Target, a DUF1127 domain-containing protein from Bradyrhizobium: MSSAIELIVDGYARLKDRQSLEELRMHRRRLAVDLKARTGFDCRWSIAQVEQDIAVIEAGLETLSSPADRGQLPSQPIRRFAARA

Starting antibody Fv, its heavy (HC) and light (LC) chains each numbered sequentially: VH: EVQLVESGGDLVKPGGSLKLSCAASGFDFDGYFMSWVRQTPDKRLEWVATILTDSPSKYYPDTVKGRFTISRDNAKNTLYLQMSSLKSEDTAMYYCTRNFWDDLGVDRFLDYWGQGTSVTVSS VL: NIMMTQSPSSLAVSAGEKVTMNCKSSQSLFSSAYNANFLAWYQQKPGQSPKLLIYWASTRYSGVPDRFTGSGSGTDFTLTISSVQTEDLAVYYCHQVKSYHNRTFGGGTKLEIK

Modelled complex:
């Protein structure tokens, strides 16, 4: 059974949408940095979940062809997720 | 103290199957990605599999994909490697390894390695 | 696949000497997203399992003596031992982890102490 992040990443990878995957990775990296910077709270479980998301996104990015092999995407990113946390 | 203890290595014939186990202790096992790395008789190291903190997220090189399955039981702090369709080139020392919780958060480097369990595939 | 080539395959030095060994990848290991290189160095002493020495190309793992220095970027990396000690007798492996689906090790450099 695939996790939610795996389904999202597979969708973007099938569309060859590198930009959306890179944006998702950046969002998760920012969240991890914020969680790691909190004091007085044990955020280890939350950090581990975010780092798992990053790992899935990065594995998906690797499955894409070189930039020369993918078709040219629109200059605007494909808007599959309008709102993010 | 972090400990990783592999078991289940054996002599098997080509085409056979074998399941390796790795007992983990001294750390919060369910919060770490885990890997298997093998060392062939010529001393070369080859990454074999990585599993993230939950079971669907698993990665393999092409050399073992479809034949090997990494799995984990977080309640038992145990990592597994199910090997099938074994070939002579699978002969190696198999190490259980922990993915290091590194400062940039990608968790791809391997900080703790077990003692290894020996697998020999021979006619 | 990202191929990793180490040189020399072996070397022998006297205790106290400086040692340099090299690792070359067939593709850049640099990530602009992390501003860092996906390269590690491992030490395997005789009869032991490998141990992590250096990660992110130049960061020493906890407990690793400061005589071990990792350097380089892109495709060319170096492990330097500033003053070799007898317990440094080992095989040293570089390892790239930029590829999630094909993480590869170099063939190793065997260090002997005369």
């Amino acid at each position: 059974m695939s996790s939610a992040i795996e389904l999202i990443v597979d969708g973007y990878a099938r569309l060859k949408d590198r930009q959306s995957l890179e944006e998702l990775r950046m969002h998760r990296r920012r969240l991890a940095v914020d969680l790691k910077a909190r004091t007085g709270f044990d955020c280890r479980w939350s950090i581990a979940q975010v780092e798992q998301d990053i790992a899935v996104i990065e594995a998906g990015l690797e499955t894409l062809s070189s930039p020369a092999d993918r078709g040219q995407l629109p200059s605007q990113p494909i808007r599959r997720f309008a709102a993010r946390a | 103290e972090v400990q990783l203890v592999e078991s289940g290595g054996d002599l098997v014939k080509p085409g056979g199957s074998l399941k390796l186990s790795c007992a983990a202790s001294g750390f919060d096992f369910d919060g770490y990605f885990m890997s298997w790395v093998r060392q062939t008789p010529d001393k070369r190291l080859e990454w074999v599999a990585t599993i993230l903190t939950d079971s669907p997220s698993k990665y393999y090189p092409d050399t073992v994909k479809g034949r090997f399955t990494i799995s984990r039981d977080n309640a038992k702090n145990t990592l597994y490697l199910q090997m099938s369709s074994l070939k002579s080139e699978d002969t190696a020392m198999y190490y259980c390894t922990r993915n290091f919780w590194d400062d940039l958060g990608v968790d791809r480097f391997l900080d703790y390695w077990g003692q290894g369990t020996s697998v020999t595939v021979s006619s | 696949n990202i191929m990793m080539t180490q040189s020399p395959s072996s070397l022998a030095v006297s205790a106290g000497e400086k040692v340099t060994m090299n690792c070359k990848s067939s593709q850049s290991l640099f990530s602009s997203a992390y501003n860092a290189n996906f390269l590690a160095w491992y030490q395997q002493k005789p009869g032991q399992s490998p141990k992590l020495l250096i990660y992110w190309a130049s960061t020493r793992y906890s407990g690793v003596p400061d005589r071990f220095t990792g350097s380089g970027s892109g495709t060319d990396f170096t492990l330097t031992i500033s003053s070799v000690q007898t317990e440094d007798l080992a095989v040293y492996y570089c390892h790239q982890v930029k590829s999630y689906h094909n993480r590869t090790f170099g063939g190793g450099t065997k260090l002997e102490i005369k």

All structures and changes in binding described here are predictions, not measurements.

## Trial 1

With HC Pro56Gly + Ser57Asn + Trp101Arg + Val106Pro, computed binding goes up, and this design becomes the template for further swaps. In CDR-H3, HC Trp101 lay against target Arg44, Ile47 and Glu51; arginine instead hydrogen-bonds to the Arg44 backbone and rests on Ala48. HC Asn57 preserves the serine's bond to target Glu6, and HC Asp103 gains a backbone bond to target Lys36. The new bonds may help, but no swap is tested alone.

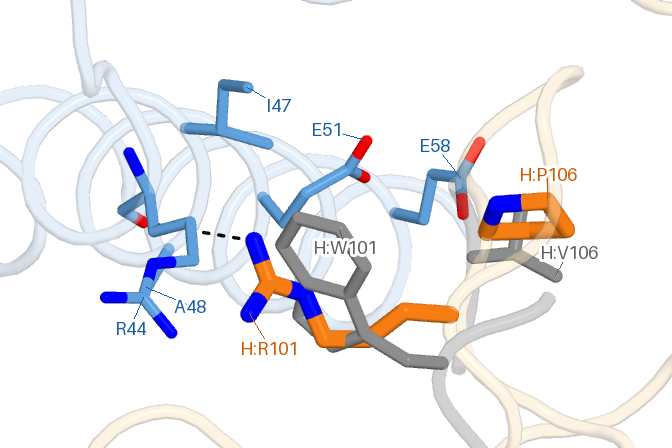
HC Trp101Arg + Val106Pro near target Arg44, Ala48 and Glu51, with old side chains gray, new ones orange and target residues blue. In every panel, a dashed line is a polar contact in that particular model; a bond that most other predictions lack is treated as absent in the text.

## Trial 2

HC Asp54Ile + LC Ser99Lys ranks lower than the template. HC Ile54 removes a negative charge near target Glu6 and packs against Trp45 and Gln49. LC Lys99, however, only leans on target Glu62, where serine made a hydrogen bond, and HC Asp28 loses a salt bridge to target Arg44. These polar losses may outweigh the added packing.

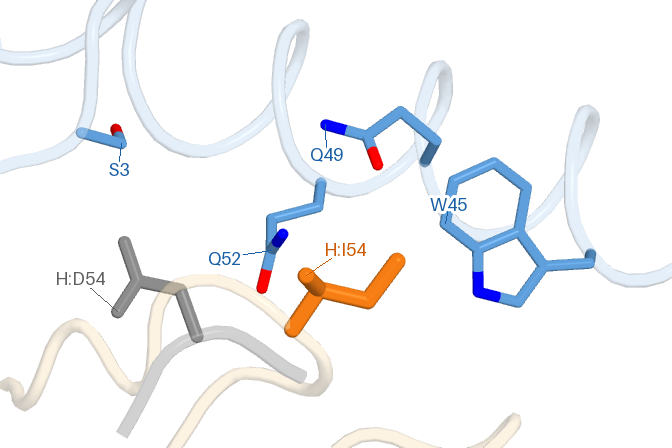
HC Asp54Ile with target Trp45, Gln49 and Gln52.

## Trial 3

Computed binding goes down sharply with HC Thr53Pro + Asp54Met + Asp102Phe + LC Tyr34Lys. No reliable complex emerges, so only the old contacts offer clues. HC Thr53 and Asp54 hydrogen-bonded to target Gln52, and LC Tyr34 to target Glu58. Proline has neither a hydroxyl nor a backbone NH to donate, making it one plausible cause.

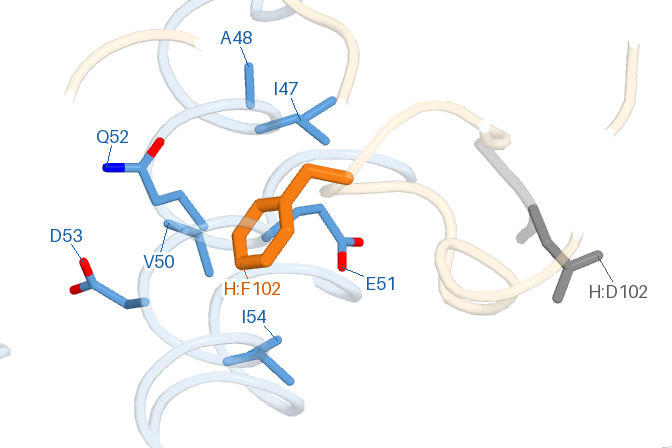
HC Asp102Phe, overlaid on the template's pose, with target Ile47, Glu51 and Ile54.

## Trial 4

HC Arg101Lys + LC Tyr100Glu ranks far lower, and its placement is uncertain. Lysine keeps the charge of HC Arg101 but lacks its branched hydrogen-bonding tip. In CDR-L3, LC Tyr100 covered target Ala55, Glu58 and Ala59; glutamate would replace that ring with a negative charge on an already acidic helix.

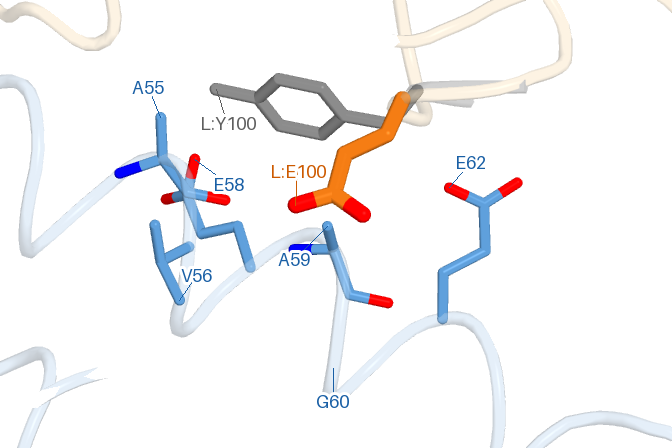
LC Tyr100Glu, overlaid on the template's pose, with target Ala55, Glu58, Ala59 and Glu62.

## Trial 5

LC Ala33Asp + His101Tyr ranks higher and is carried forward. In CDR-L1, LC Asp33 retains the backbone bond to target Arg29 and adds a salt bridge to Arg25. LC Tyr101 gives up histidine's hydrogen bond to target Glu62 but spreads across Ala59, Glu62 and Thr63. Charge pairing, broader packing or both could explain the gain.

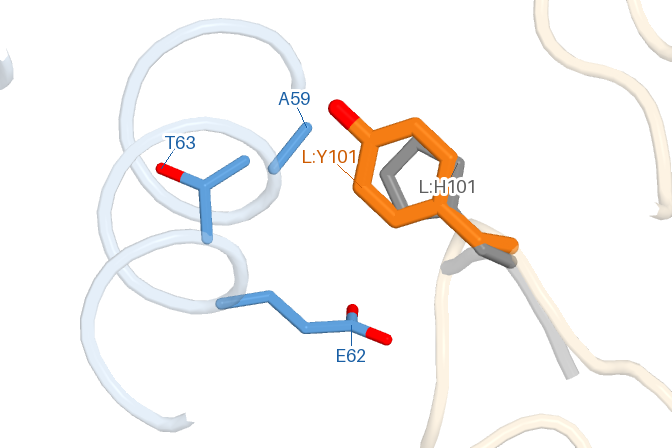
LC His101Tyr with target Ala59, Glu62 and Thr63.

## Trial 6

For HC Asp28Leu + LC Ser99Asp, computed binding goes down steeply. HC position 28 only grazes target Trp45 either way. LC Asp99 puts a negative charge beside target Glu62, in place of a hydrogen bond. The antibody shifts, and LC Tyr100 loses contact with target Ala55 and Glu58, so repulsion may be unsettling the loop.

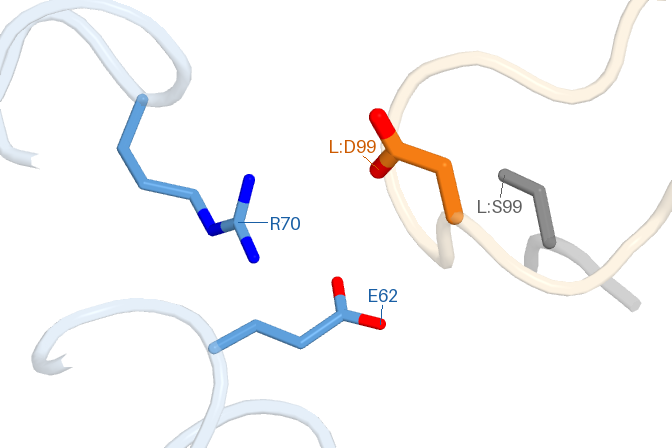
LC Ser99Asp with target Glu62 and Arg70.

## Trial 7

HC Asp103Glu + LC Tyr34Leu ranks below the template. HC Glu103 keeps the backbone bond to target Lys36. LC Leu34 still touches target Arg29, but loses the tyrosine's packing and hydrogen bond with Glu58. That loss is the likelier cause, and salt bridges gained elsewhere do not make up the difference.

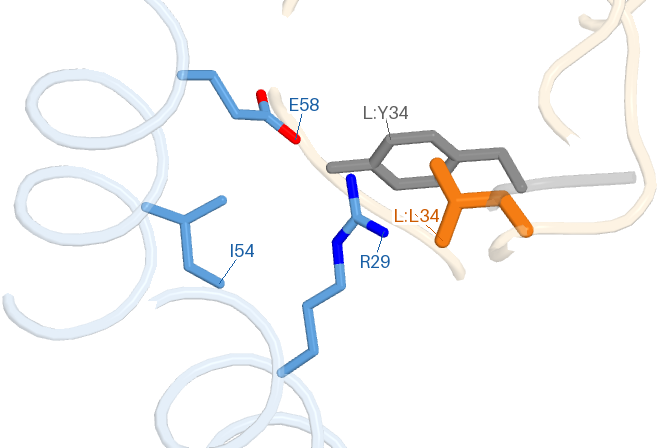
LC Tyr34Leu with target Arg29, Ile54 and Glu58.

## Trial 8

With HC Leu52Ala + LC Lys98Arg, computed binding goes down a long way, leaving no dependable pose. LC Lys98 hardly reached target Glu62, whereas HC Leu52 in CDR-H2 sat against target Gln52 and Ala55. Trimming it to a methyl group probably leaves a gap against the helix.

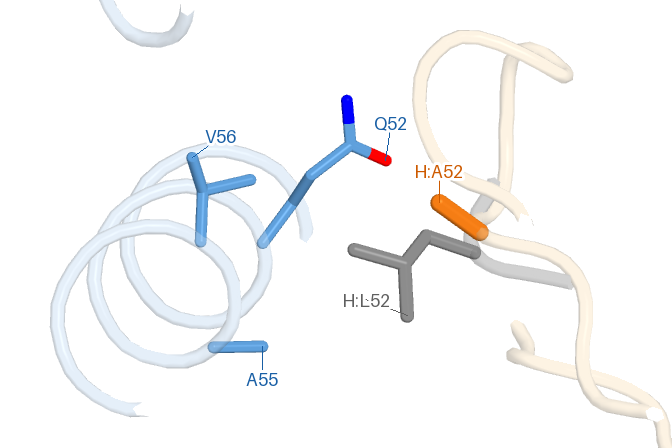
HC Leu52Ala, overlaid on the template's pose, with target Gln52, Ala55 and Val56.

## Trial 9

HC Tyr59Val + Arg101Thr + Asp103Ser + LC Tyr100Gly ranks much lower, without a trustworthy docking. The swaps remove two rings that covered target Ala59 and the arginine that reached the target's Arg44 backbone. Small side chains presumably cannot span these distances, though the cost of each is unknown.

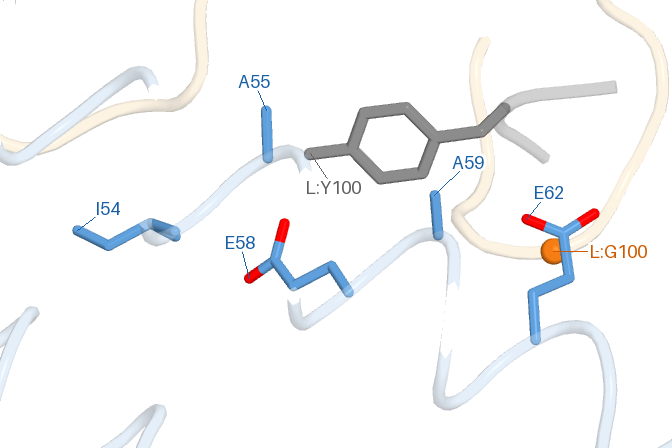
LC Tyr100Gly, overlaid on the template's pose, with target Ala55, Glu58, Ala59 and Glu62.

## Trial 10

HC Asp28Lys + Phe33Met + Thr53Ile + Tyr59Ile sends computed binding far down, and the binding mode is unresolved. HC Phe33 packed against target Gln52 and Ala55, and HC Tyr59 against Ala59. Losing both flat rings may matter; HC Ile53 also lacks the hydroxyl that bonded to target Gln52.

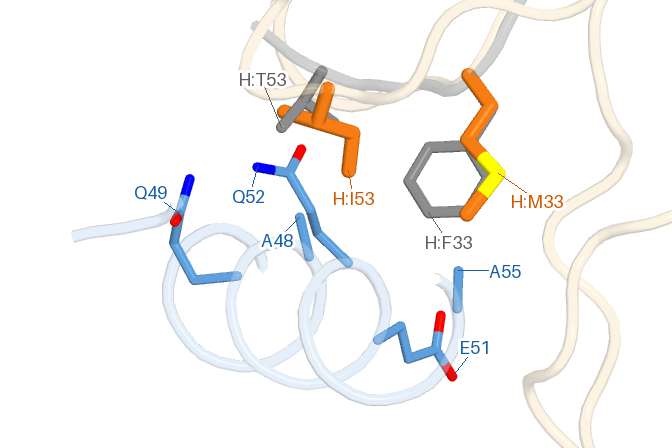
HC Phe33Met + Thr53Ile, overlaid on the template's pose, with target Ala48, Gln52 and Ala55.

## Trial 11

HC Gly31Arg + Phe33Leu + Gly56Glu + LC Ser99Arg ranks far below the template. HC Arg31 gains packing on target Trp45, but HC Leu33 makes no lasting contact where phenylalanine met Gln52 and Ala55. LC Arg99, like lysine earlier, touches target Glu62 without serine's hydrogen bond, suggesting that opposite charge alone is insufficient. HC Arg101 also loses its bond to target Arg44.

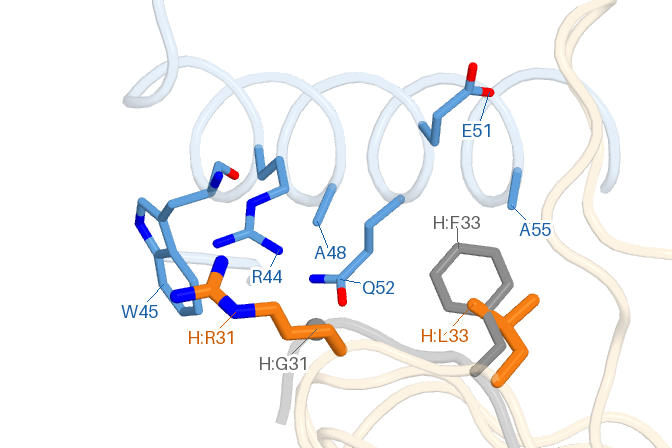
HC Phe33Leu + Gly31Arg with target Trp45, Ala48, Gln52 and Ala55.

## Trial 12

HC Tyr59Trp + LC Asp33Glu leaves computed binding about level, and the template stays. Tryptophan covers target Ala59 as tyrosine did. The longer LC Glu33 forms salt bridges with both target Arg25 and Arg29, while HC Arg101 loses its bond to target Arg44. Both swaps preserve side-chain character and appear tolerated together.

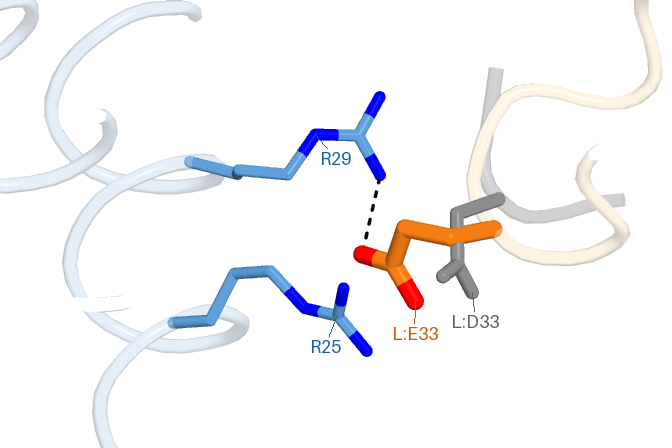
LC Asp33Glu with target Arg25 and Arg29.

## Trial 13

Computed binding goes up with HC Gly31Ile + Lys58Thr, giving a new template. In CDR-H1, glycine only brushed target Ala48; isoleucine packs against Arg44, Trp45 and Ala48. HC Thr53 also gains a hydrogen bond to target Gln49. HC position 58 has no stable contact before or after, so filling the space at position 31 is the likelier explanation.

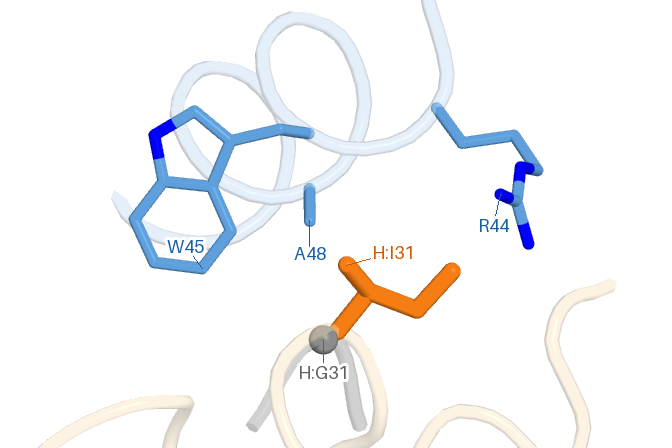
HC Gly31Ile with target Arg44, Trp45 and Ala48.

## Trial 14

HC Leu52Ile + Tyr59Phe + Arg101Tyr + LC Asp33Arg ranks far lower and yields no credible pose. LC Asp33 paired with target Arg25, so arginine would bring like charges together, even with target Glu22 nearby. Replacing HC Arg101 also puts its bond to the target's Arg44 backbone at risk, and the other swaps cannot be cleared.

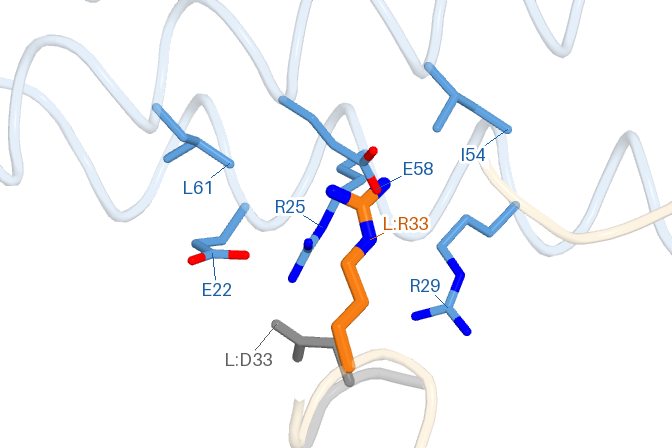
LC Asp33Arg, overlaid on the template's pose, with target Glu22, Arg25 and Arg29.

## Trial 15

With HC Leu52His + LC Tyr101Trp, computed binding goes down markedly. Histidine still meets target Gln52 and Ala55, but is more polar than leucine. LC Trp101 keeps contact with target Glu62 while losing Ala59, and HC Thr53 loses its bond to target Gln49. These modest changes do not fully explain so large a drop.

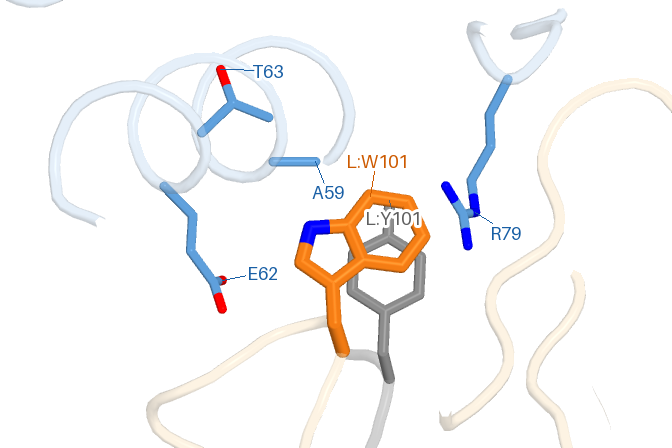
LC Tyr101Trp with target Ala59, Glu62 and Thr63.

## Trial 16

HC Thr53Leu + Ser55Asn + Asp103Asn + Asp107Gly ranks higher and becomes the template. HC Leu53 trades side-chain hydrogen bonds for packing on target Ala48, Gln49 and Gln52, keeping its backbone bond to Gln52. HC Gly107 removes a negative charge near target Glu51, and neighboring HC Pro106 settles against Glu51, Ile54 and Ala55. HC Asn103 keeps the bond to target Lys36, while HC Asn55 makes no regular contact. Better packing and less repulsion may both contribute.

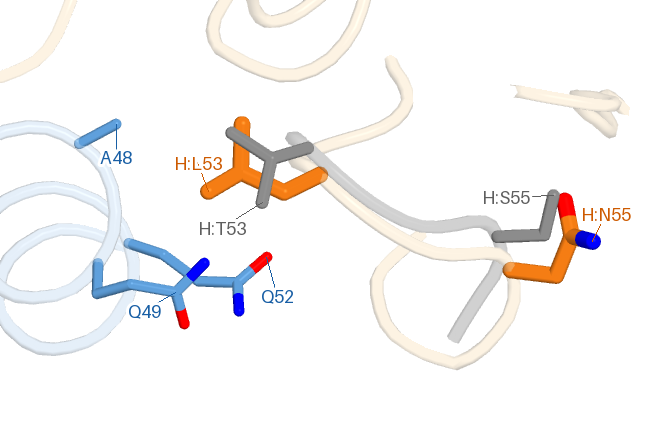
HC Thr53Leu + Ser55Asn with target Ala48, Gln49 and Gln52.

## Trial 17

HC Leu53Thr + Tyr59Gln + Leu104Trp + Gly105Glu ranks lower. Threonine recovers its hydrogen bonds to target Gln49 and Gln52, but HC Gln59 leaves target Ala59 and HC Glu105 finds no steady partner. The pose moves, with HC Trp104 reaching target Phe81 and Arg84 and HC Arg101 releasing Arg44. The new contacts apparently do not repay those lost.

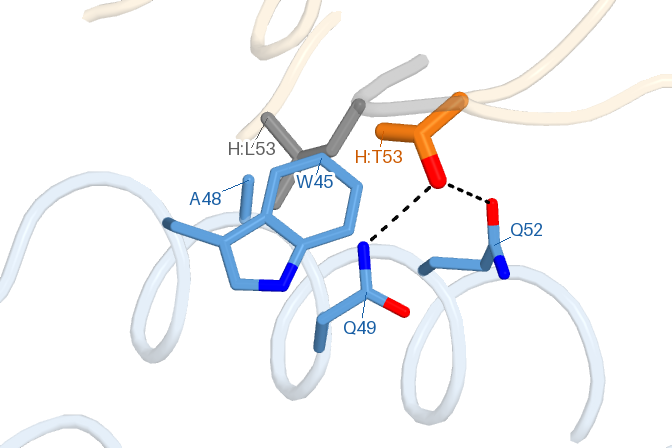
HC Leu53Thr with target Trp45, Ala48, Gln49 and Gln52.

## What the predictions favor

The best design is that of trial 16, which accumulates the swaps of trials 1, 5, 13 and 16. It ranks far higher than the start, and its interface is modelled with confidence.

Final sequence: VH: EVQLVESGGDLVKPGGSLKLSCAASGFDFDIYFMSWVRQTPDKRLEWVATILLDNGNTYYPDTVKGRFTISRDNAKNTLYLQMSSLKSEDTAMYYCTRNFRDNLGPGRFLDYWGQGTSVTVSS VL: NIMMTQSPSSLAVSAGEKVTMNCKSSQSLFSSDYNANFLAWYQQKPGQSPKLLIYWASTRYSGVPDRFTGSGSGTDFTLTISSVQTEDLAVYYCHQVKSYYNRTFGGGTKLEIK

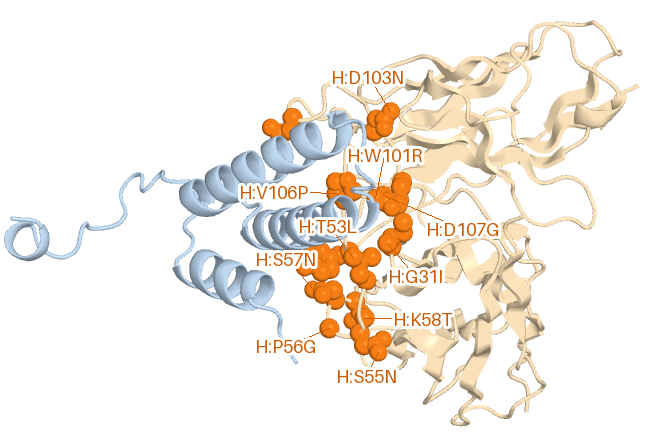
The final complex, with the target pale blue, the binder pale orange and side chains that differ from the start as orange spheres.

Because swaps came in groups, the preferences at single positions are inferences. The predictions favor nonpolar cover along the target helix from Arg44 to Thr63. HC Ile31 and Leu53 sit around target Ala48, and HC Phe33, Leu52 and Pro106 around Ala55. Aromatic rings at HC 59, LC 100 and LC 101 surround target Ala59, with tyrosine in the best design.

Polar partners border this packing. The hydroxyls of LC Tyr34 and Tyr100 and the charge of HC Arg108 meet target Glu58, and the small, neutral LC Ser99 bonds to target Glu62. An acidic residue at LC 33 pairs with target Arg25, and HC Arg101 reaches the target's Arg44 backbone.

The predictions argue against placing acids near target Glu51 or Glu62, or a positive charge opposite Arg25. They also disfavor long basic side chains at LC 99, shrinking HC Leu52, and removing the rings at HC 33, HC 59, LC 34 or LC 100.